An isoleucine on a loop, with an acidic residue on either side, is the most distinctive feature of this site on a TRAM domain-containing protein from Syntrophobacterales bacterium RBG_19FT_COMBO_59_10. The binder was a helical miniprotein of 81 residues. All structures and effects on binding described here were computed, and none was measured.

Target sequence: MEEQAGISRAINNTLIGTRQEVLVEGNGDLAGYTHVGRCRRQAPEIDGVTHLKGGTPKTGDLVSCRITDADDYDLFAEIC

Starting binder: NSKMERKREMAEEYLELFLSVSVDERLKDKKRAKRYLKDFKMILKAAKKVEKEGGFSKKGKEDLKKFEKMVKEFEERLKAQ

Computed backbone of the complex, before any changes:
Amino acid sequence: MEEQAGISRAINNTLIGTRQEVLVEGNGDLAGYTHVGRCRRQAPEIDGVTHLKGGTPKTGDLVSCRITDADDYDLFAEIC
Amino acid sequence: NSKMERKREMAEEYLELFLSVSVDERLKDKKRAKRYLKDFKMILKAAKKVEKEGGFSKKGKEDLKKFEKMVKEFEERLKAQ
């Protein structure tokens, strides 16, 4: 778990500042964010999501986002 | 690749990924099981919406049906615990 988290974190860190397309999955419940989705460049595990803010997307939308932060599994992004 | 093609490809890739999940192993992780169910339901809903837009492969349509069954099994077994 720690070794995989370190690998996932390292991959995720490379994405900070990039633009990624995120497939919107639905409403999120993380404070400061509104929706969740996933992009192709996240780690190969199913545990990570991308937290989205700054738009009004709907489930099934593909949105362009700028990645602003990362943790061990998740990404954080602004819809742009 | 058009935006629609990329969307369909991403949805089908996620279905393949999530079908590879061991239901038994994920149910044993009681701390995370409710989160797994929530995530599975959200992905299912997204994949269904993308599939309704058309263009899913035959394999993708079969995978969607399999994934929906997997999610129902997961939910039923989680409630029985």
């Amino acid at each position: 778990m720690e070794e995989q988290a370190g690998i996932s974190r390292a991959i995720n860190n490379t994405l900070i500042g990039t633009r990624q397309e995120v497939l919107v999955e639905g409403n999120g419940d993380l404070a400061g964010y509104t929706h969740v989705g996933r992009c192709r460049r996240q780690a190969p595990e199913i545990d990570g999501v991308t937290h989205l803010k700054g738009g009004t997307p709907k489930t099934g939308d593909l949105v362009s986002c700028r990645i602003t932060d990362a943790d061990d599994y998740d990404l954080f992004a602004e819809i742009c | 690749n058009s935006k629609m093609e990329r969307k369909r490809e991403m949805a089908e890739e996620y279905l393949e990924l999530f079908l590879s999940v061991s239901v038994d192993e994920r149910l044993k992780d009681k701390k995370r099981a409710k989160r797994y169910l929530k995530d599975f339901k959200m992905i299912l809903k997204a994949a269904k919406k993308v599939e309704k837009e058309g263009g899913f492969s035959k394999k993708g349509k079969e995978d969607l049906k399999k994934f929906e069954k997997m999610v129902k099994e997961f939910e039923e077994r989680l409630k029985a615990q």

In the starting model, the binder's first helix lay across target Glu21, Leu23, Arg38, Cys39, Arg40 and Leu62. Binder Leu17, Phe18, Val21 and Arg26 surrounded the loop isoleucine, target Ile46, while the third helix covered target Glu25, Gly26, Thr59 and Gly60. Each mutant was made from, and compared with, the working design, the best binder up to that point.

Changing methionine 42 to lysine was predicted to destabilize the complex. On the third helix, the methionine had rested against target Glu25, Gly26 and Val36, whereas the mutant could not be placed reliably. Despite the nearby glutamate, this spot probably suited a nonpolar side chain better than a charged one.

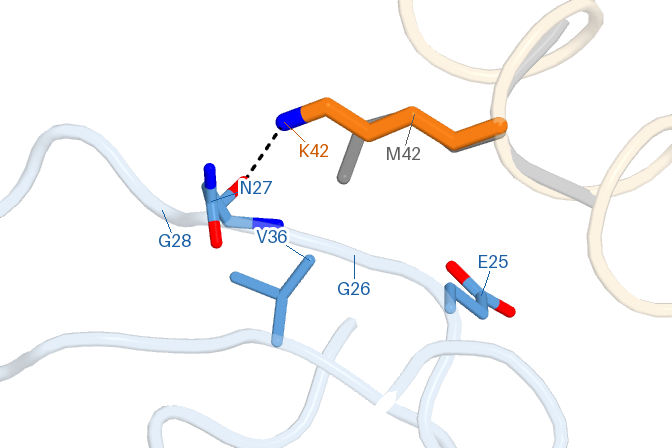
Methionine 42 to lysine near target Glu25, Gly26 and Val36, with the old side chain gray, the new one orange and target residues blue. Dashes in these pictures mark polar contacts in a single prediction; the text goes by what most predictions agree on, which may be fewer bonds.

With leucine 17 to isoleucine and glycine 54 to valine, predicted binding was much stronger. Ile17 only grazed target Ile46, which the leucine had packed against, and position 54 made no lasting target contact in either form. Elsewhere, binder Arg35 gained a hydrogen bond to the backbone of target Asp47. These contacts hardly explain so large a gain, and neither mutation could be credited alone. This mutant became the working design.

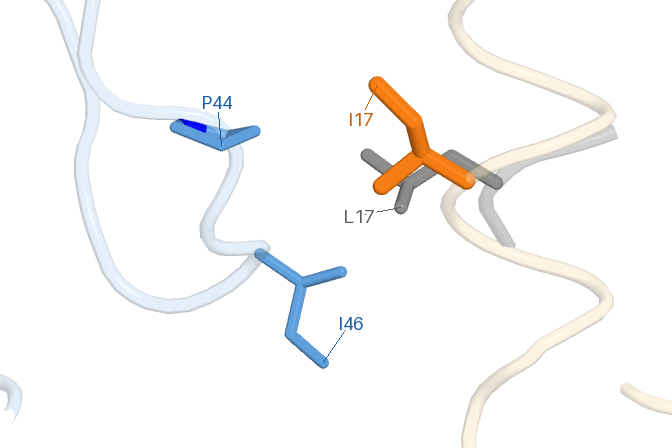
Leucine 17 to isoleucine beside target Pro44 and Ile46.

Lysine 3 to glutamate, together with arginine 6 to lysine, ranked lower. Lys6 preserved the salt bridge to target Glu21, but Glu3 lost the lysine's packing on target Leu62 and its hydrogen bond to that residue's backbone. Glutamate cannot donate such a bond, a plausible but unisolated cause.

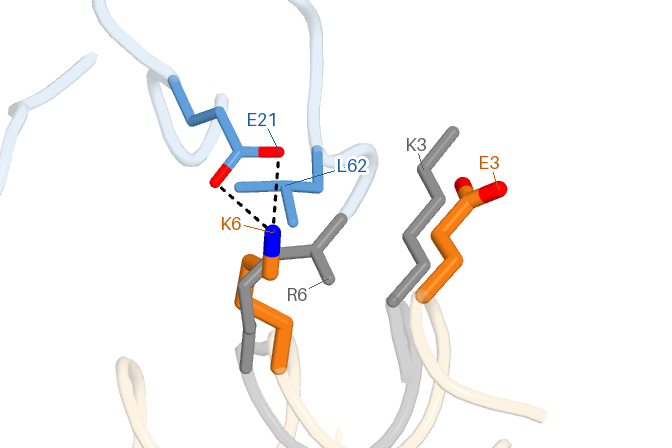
Lysine 3 to glutamate and arginine 6 to lysine, with target Glu21 and Leu62.

Predicted affinity fell on changing valine 50 to leucine. The longer side chain kept its contact with target Gly60 and also reached Leu23, but binder Arg6 and Val21 lost their packing on target Glu21 and Ile46, respectively. Extra bulk on the third helix may have shifted the fit elsewhere.

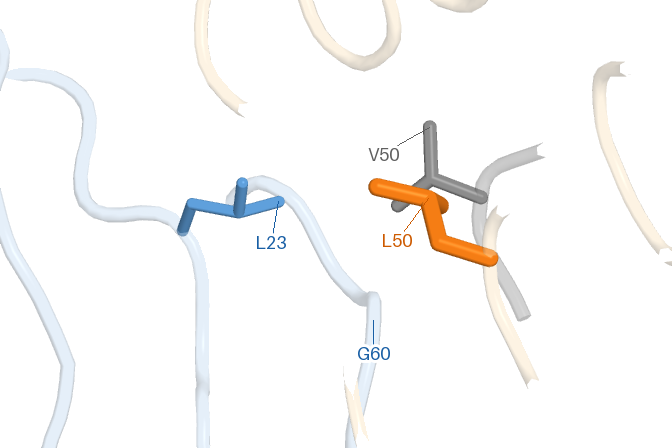
Valine 50 to leucine near target Leu23 and Gly60.

Glutamate 9 to arginine with valine 21 to alanine was expected to reduce affinity greatly. Glu9 had formed a salt bridge with target Arg40, and Val21 had covered part of target Ile46. Neither replacement held on to the target. Like charges at one position and a shortened side chain at the other could both have contributed.

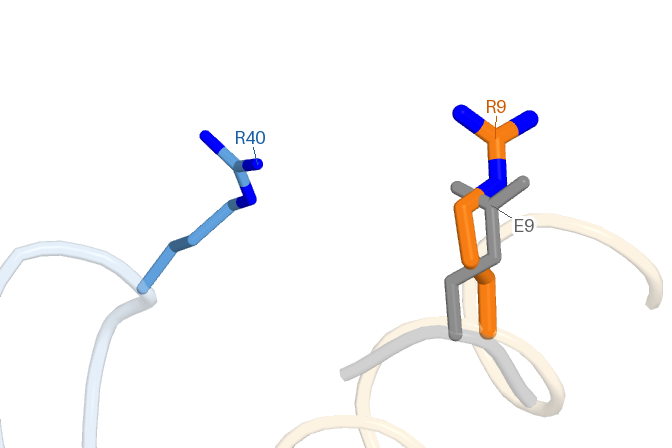
Glutamate 9 to arginine beside target Arg40.

The mutant with alanine 46 to arginine ranked far lower. The alanine had sat in light contact with target Val24, Glu25, Thr59 and Gly60, and with arginine no dependable binding arrangement emerged. The third helix probably ran too close to the target here to admit a long, charged side chain.

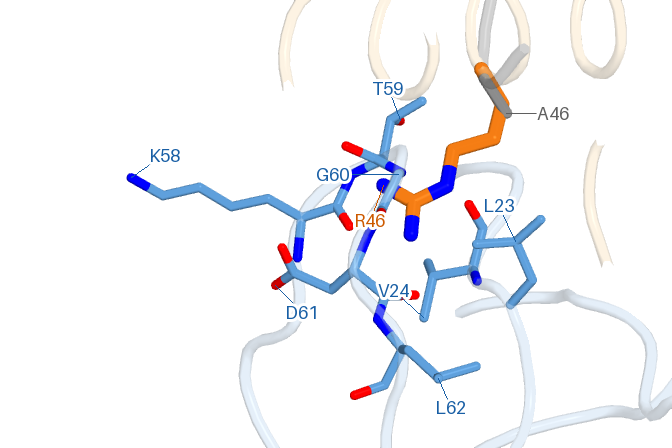
Alanine 46 to arginine, overlaid on the earlier design's pose, near target Val24, Thr59 and Gly60.

Lysine 7 to alanine and tyrosine 14 to histidine left predicted binding essentially unchanged. Ala7 still touched target Leu62 but gave up the hydrogen bond to the backbone of Gly60. His14 kept the tyrosine's packing on target Arg38 and its hydrogen bond to the Cys39 backbone, lost the bond to the Arg38 backbone, and reached Leu23. A smaller polar ring apparently could do much of the same job. The working design was retained.

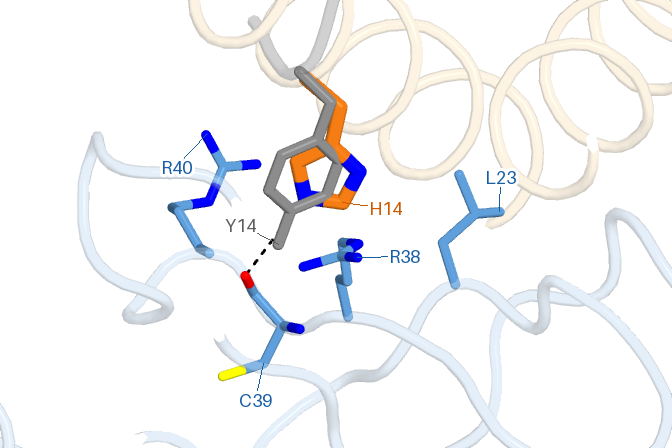
Tyrosine 14 to histidine among target Leu23, Arg38, Cys39 and Arg40.

Shortening isoleucine 43 to valine was predicted to stabilize the complex. Both side chains merely brushed target Glu25 and Arg38, but in the mutant binder Ile17 packed against target Pro44 and binder Ala46 against target Glu25. Removing a methyl group may have let the helices settle more comfortably. The mutation was carried forward.

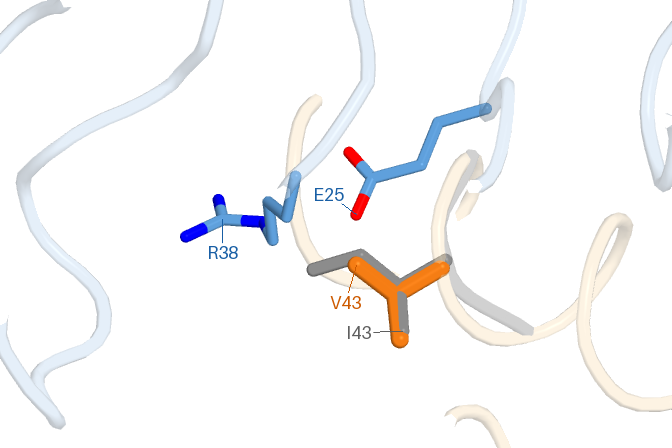
Isoleucine 43 to valine near target Glu25 and Arg38.

After tyrosine 14 to glycine and arginine 26 to tyrosine, predicted affinity fell steeply. Glycine abandoned the packing on target Arg38 and the hydrogen bond to the Cys39 backbone, both of which histidine had preserved, and it may also have loosened the first helix. Tyr26 still lay against target Ile46 but could not replace the salt bridge to Asp47. The two effects could not be separated.

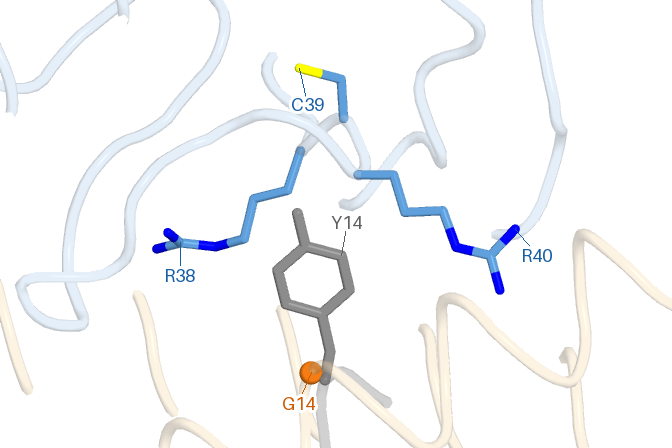
Tyrosine 14 to glycine beside target Arg38, Cys39 and Arg40.

Methionine 10 to arginine made predicted binding much weaker. The methionine had nestled among target Leu23, Cys39, Arg40 and Leu62. The mutant bound in a different orientation, with Arg10 only skimming target Gln4 and Glu45. This largely nonpolar hollow seemed a poor place to bury a charge.

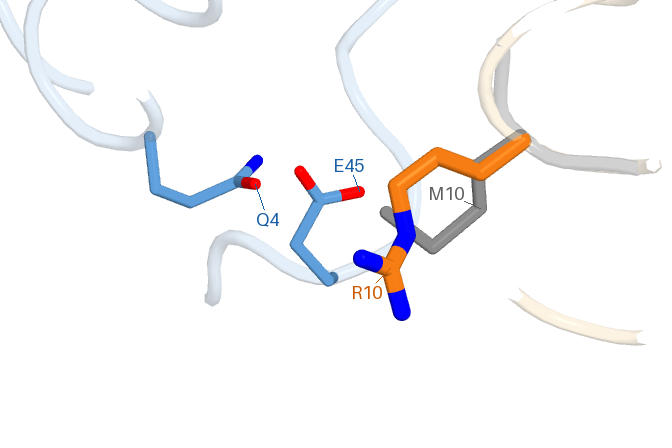
Methionine 10 to arginine near target Gln4 and Glu45, with the old binder overlaid on the new pose.

Combining phenylalanine 40 to glutamine with alanine 46 to arginine was predicted to destabilize the complex severely. Binder Phe40 had packed on target Ile46, and binder Ala46 on target Glu25, but the mutant's placement was uncertain. Since the arginine alone had done much the same in an earlier background, little could be learned about the glutamine.

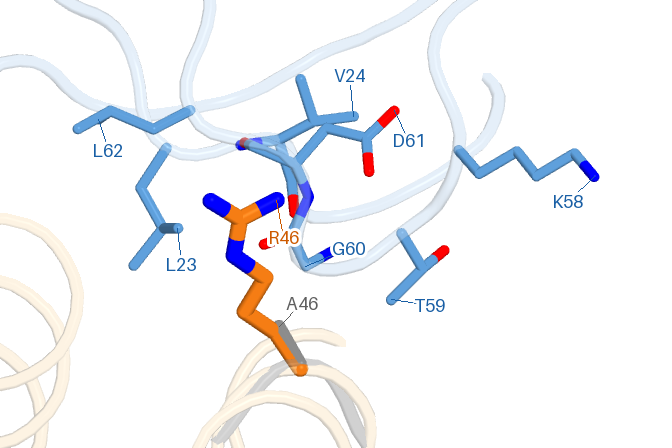
Alanine 46 to arginine in the double mutant, overlaid on the earlier design's pose, near target Val24, Thr59 and Gly60.

Methionine 42 to alanine plus glutamate 53 to arginine ranked far lower. Met42 had covered target Glu25 and Gly26, while Glu53 had scarcely reached target Gly60. Again the model gave no trustworthy arrangement. Taken with the lysine mutant, this suggested a need for a long nonpolar side chain at position 42, although Arg53 might have shared the blame.

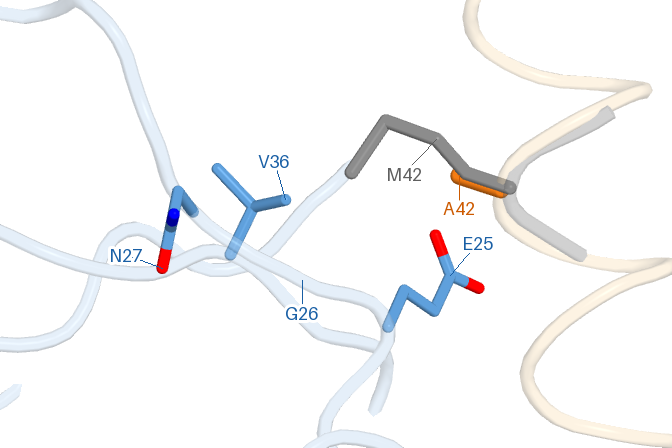
Methionine 42 to alanine near target Glu25, Gly26 and Val36.

Changing phenylalanine 18 to tyrosine was expected to reduce affinity. The ring still packed on target Arg38 and Ile46, and the tyrosine added hydrogen bonds to Arg38 and the Ile46 backbone. However, neighboring binder Ile17 lost contact with target Pro44. The new bonds perhaps did not repay the cost of stripping water from a hydroxyl group and making room for it.

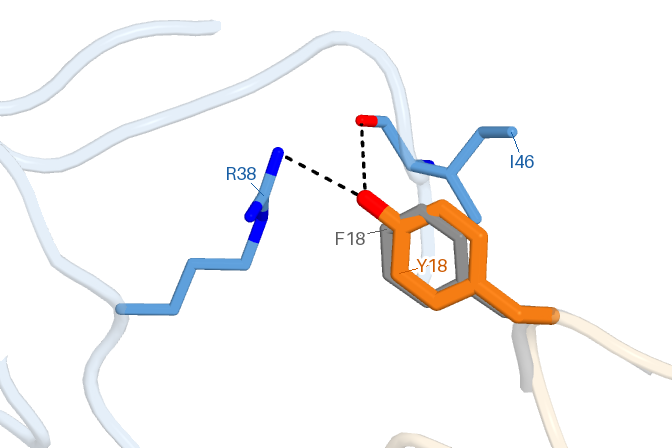
Phenylalanine 18 to tyrosine with target Arg38 and Ile46.

When phenylalanine 18 to tyrosine was paired with tyrosine 36 to alanine, predicted binding was far weaker. Tyr18 hydrogen-bonded to target Arg38 but no longer packed against it. Ala36 lost the tyrosine's faint contact with target Asp47, and binder Phe40 left target Ile46. The larger drop suggested that the ring at position 36 supported the binder's packing around this loop.

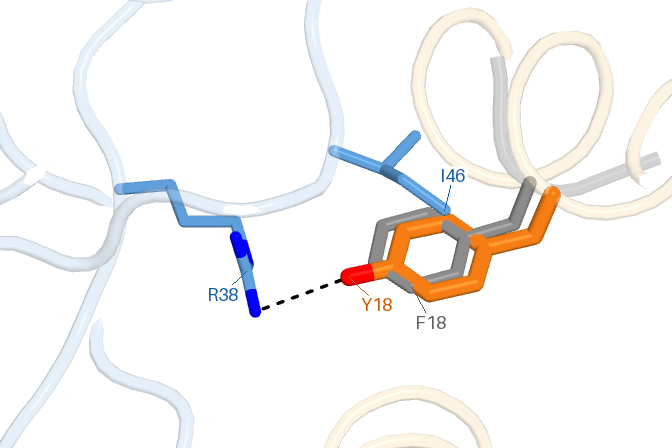
Phenylalanine 18 to tyrosine in the double mutant, with target Arg38 and Ile46.

Predicted affinity fell sharply with alanine 11 to proline. The alanine had only grazed target Leu23, yet the binder took up a different pose, with Pro11 clear of the target. Proline lacks the backbone hydrogen that a helix needs, so it probably distorted the first helix right beside Met10.

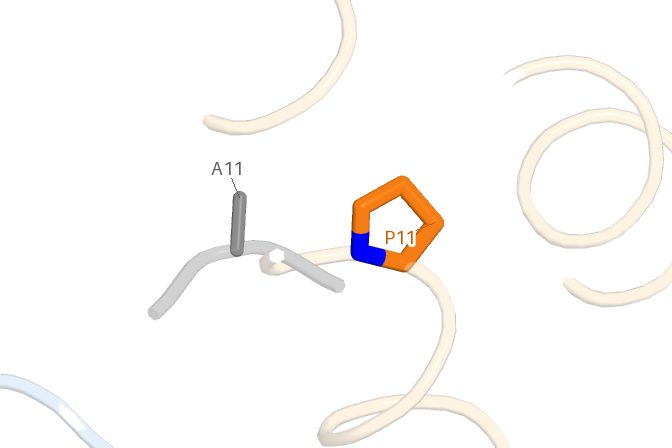
Alanine 11 to proline, with the old binder overlaid on the new pose and no target residue close enough to draw.

Asparagine 1 to glutamine with tyrosine 36 to phenylalanine was expected to enhance affinity. Position 1 stayed away from the target, and Phe36, like the tyrosine, just brushed target Asp47. Elsewhere, binder Tyr14 and Ile17 gained packing on target Ala43, and Tyr14 hydrogen-bonded to its backbone, although binder Phe40 lost contact with target Ile46. The benefit thus appeared indirect and could not be assigned to either mutation. Both entered the working design.

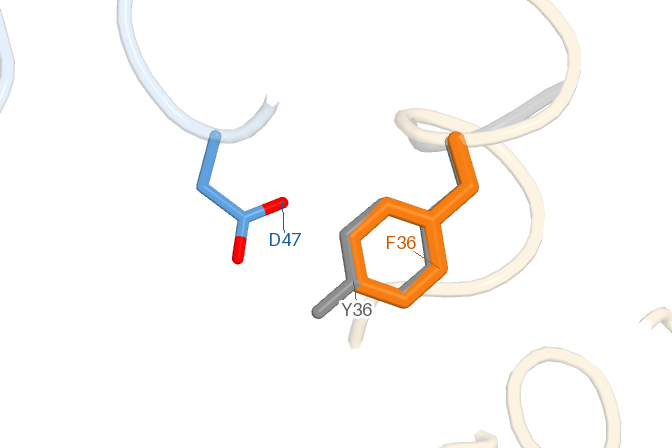
Tyrosine 36 to phenylalanine near target Asp47.

The mutant with methionine 10 to phenylalanine ranked much lower. The ring kept the contacts with target Cys39, Arg40 and Leu62 and extended to Glu21 and Leu23. But binder Lys3 let go of target Leu62, and binder Tyr14 lost its hydrogen bond to the backbone of target Cys39. Nonpolar character alone was evidently not enough, and the rigid ring may have wedged the helix out of position.

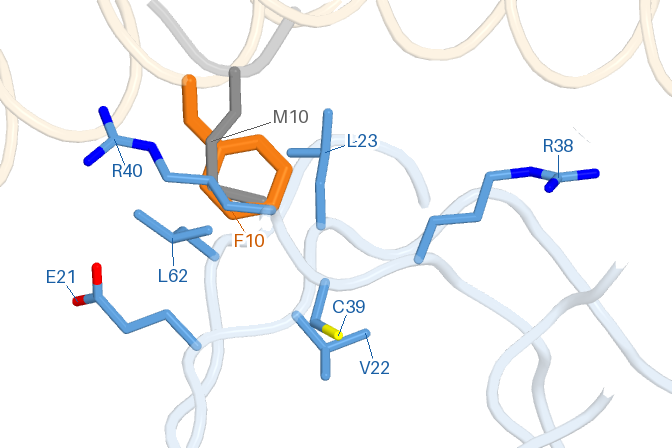
Methionine 10 to phenylalanine among target Glu21, Leu23, Cys39, Arg40 and Leu62.

Methionine 10 to glutamate with arginine 26 to lysine caused a large fall in predicted affinity. The binder adopted another pose, in which Glu10 had left the hollow and hardly touched target Gln4. Lys26 met target Thr14 and Ile16, whereas the arginine had engaged Ile46 and Asp47. The result was consistent with the hollow rejecting either charge, though the lysine's share was unknown.

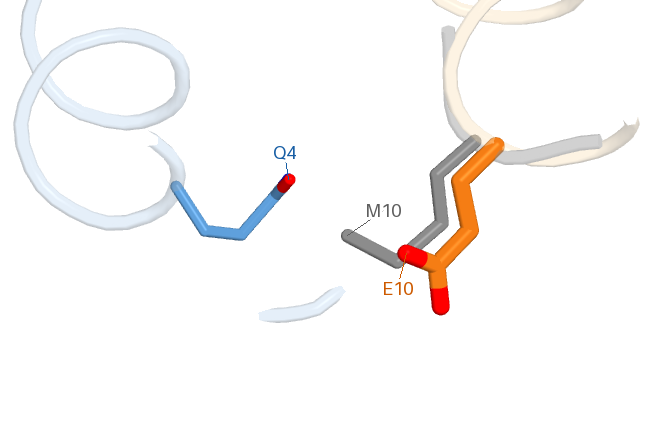
Methionine 10 to glutamate near target Gln4, with the old binder overlaid on the new pose.

The best design overall carried asparagine 1 to glutamine, leucine 17 to isoleucine, tyrosine 36 to phenylalanine, isoleucine 43 to valine and glycine 54 to valine. It ranked far higher than the starting binder, and its interface was modelled with confidence.

Final binder: QSKMERKREMAEEYLEIFLSVSVDERLKDKKRAKRFLKDFKMVLKAAKKVEKEVGFSKKGKEDLKKFEKMVKEFEERLKAQ

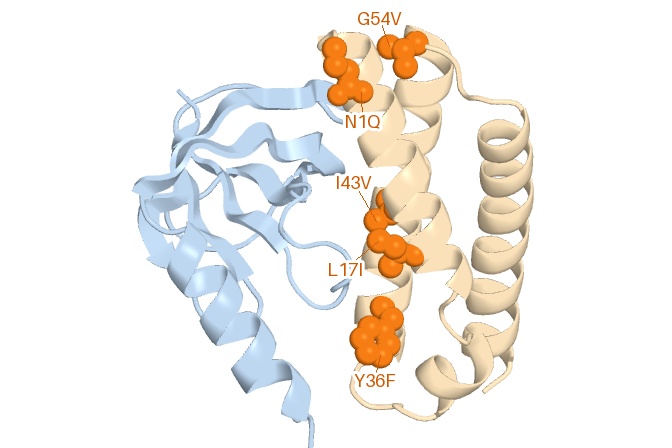
The final complex, with the target pale blue, the binder pale orange and side chains that differ from the start as orange spheres.

For this target, the predictions favored a flexible, nonpolar methionine at binder position 10, against target Cys39, Arg40 and Leu62, and another at position 42, over target Glu25 and Gly26. They favored a polar ring at position 14 to pack on target Arg38 and bond to the Cys39 backbone, with nonpolar Ile17, Phe18 and Val21 enclosing target Ile46 and an aromatic residue at binder position 36. Around this core, the best design kept binder Lys3 at the backbone of target Leu62 and paired binder Arg6, Glu9 and Arg26 with target Glu21, Arg40 and Asp47, respectively, though these were tested only in double mutants. Along the third helix, small side chains were preferred: valine at 43 and 50, and alanine at 46. The predictions argued against charge at binder positions 10, 42 and 46, a bulky ring at 10, a hydroxyl at 18 and proline within the first helix, and they showed that added contacts at one position could come with losses elsewhere.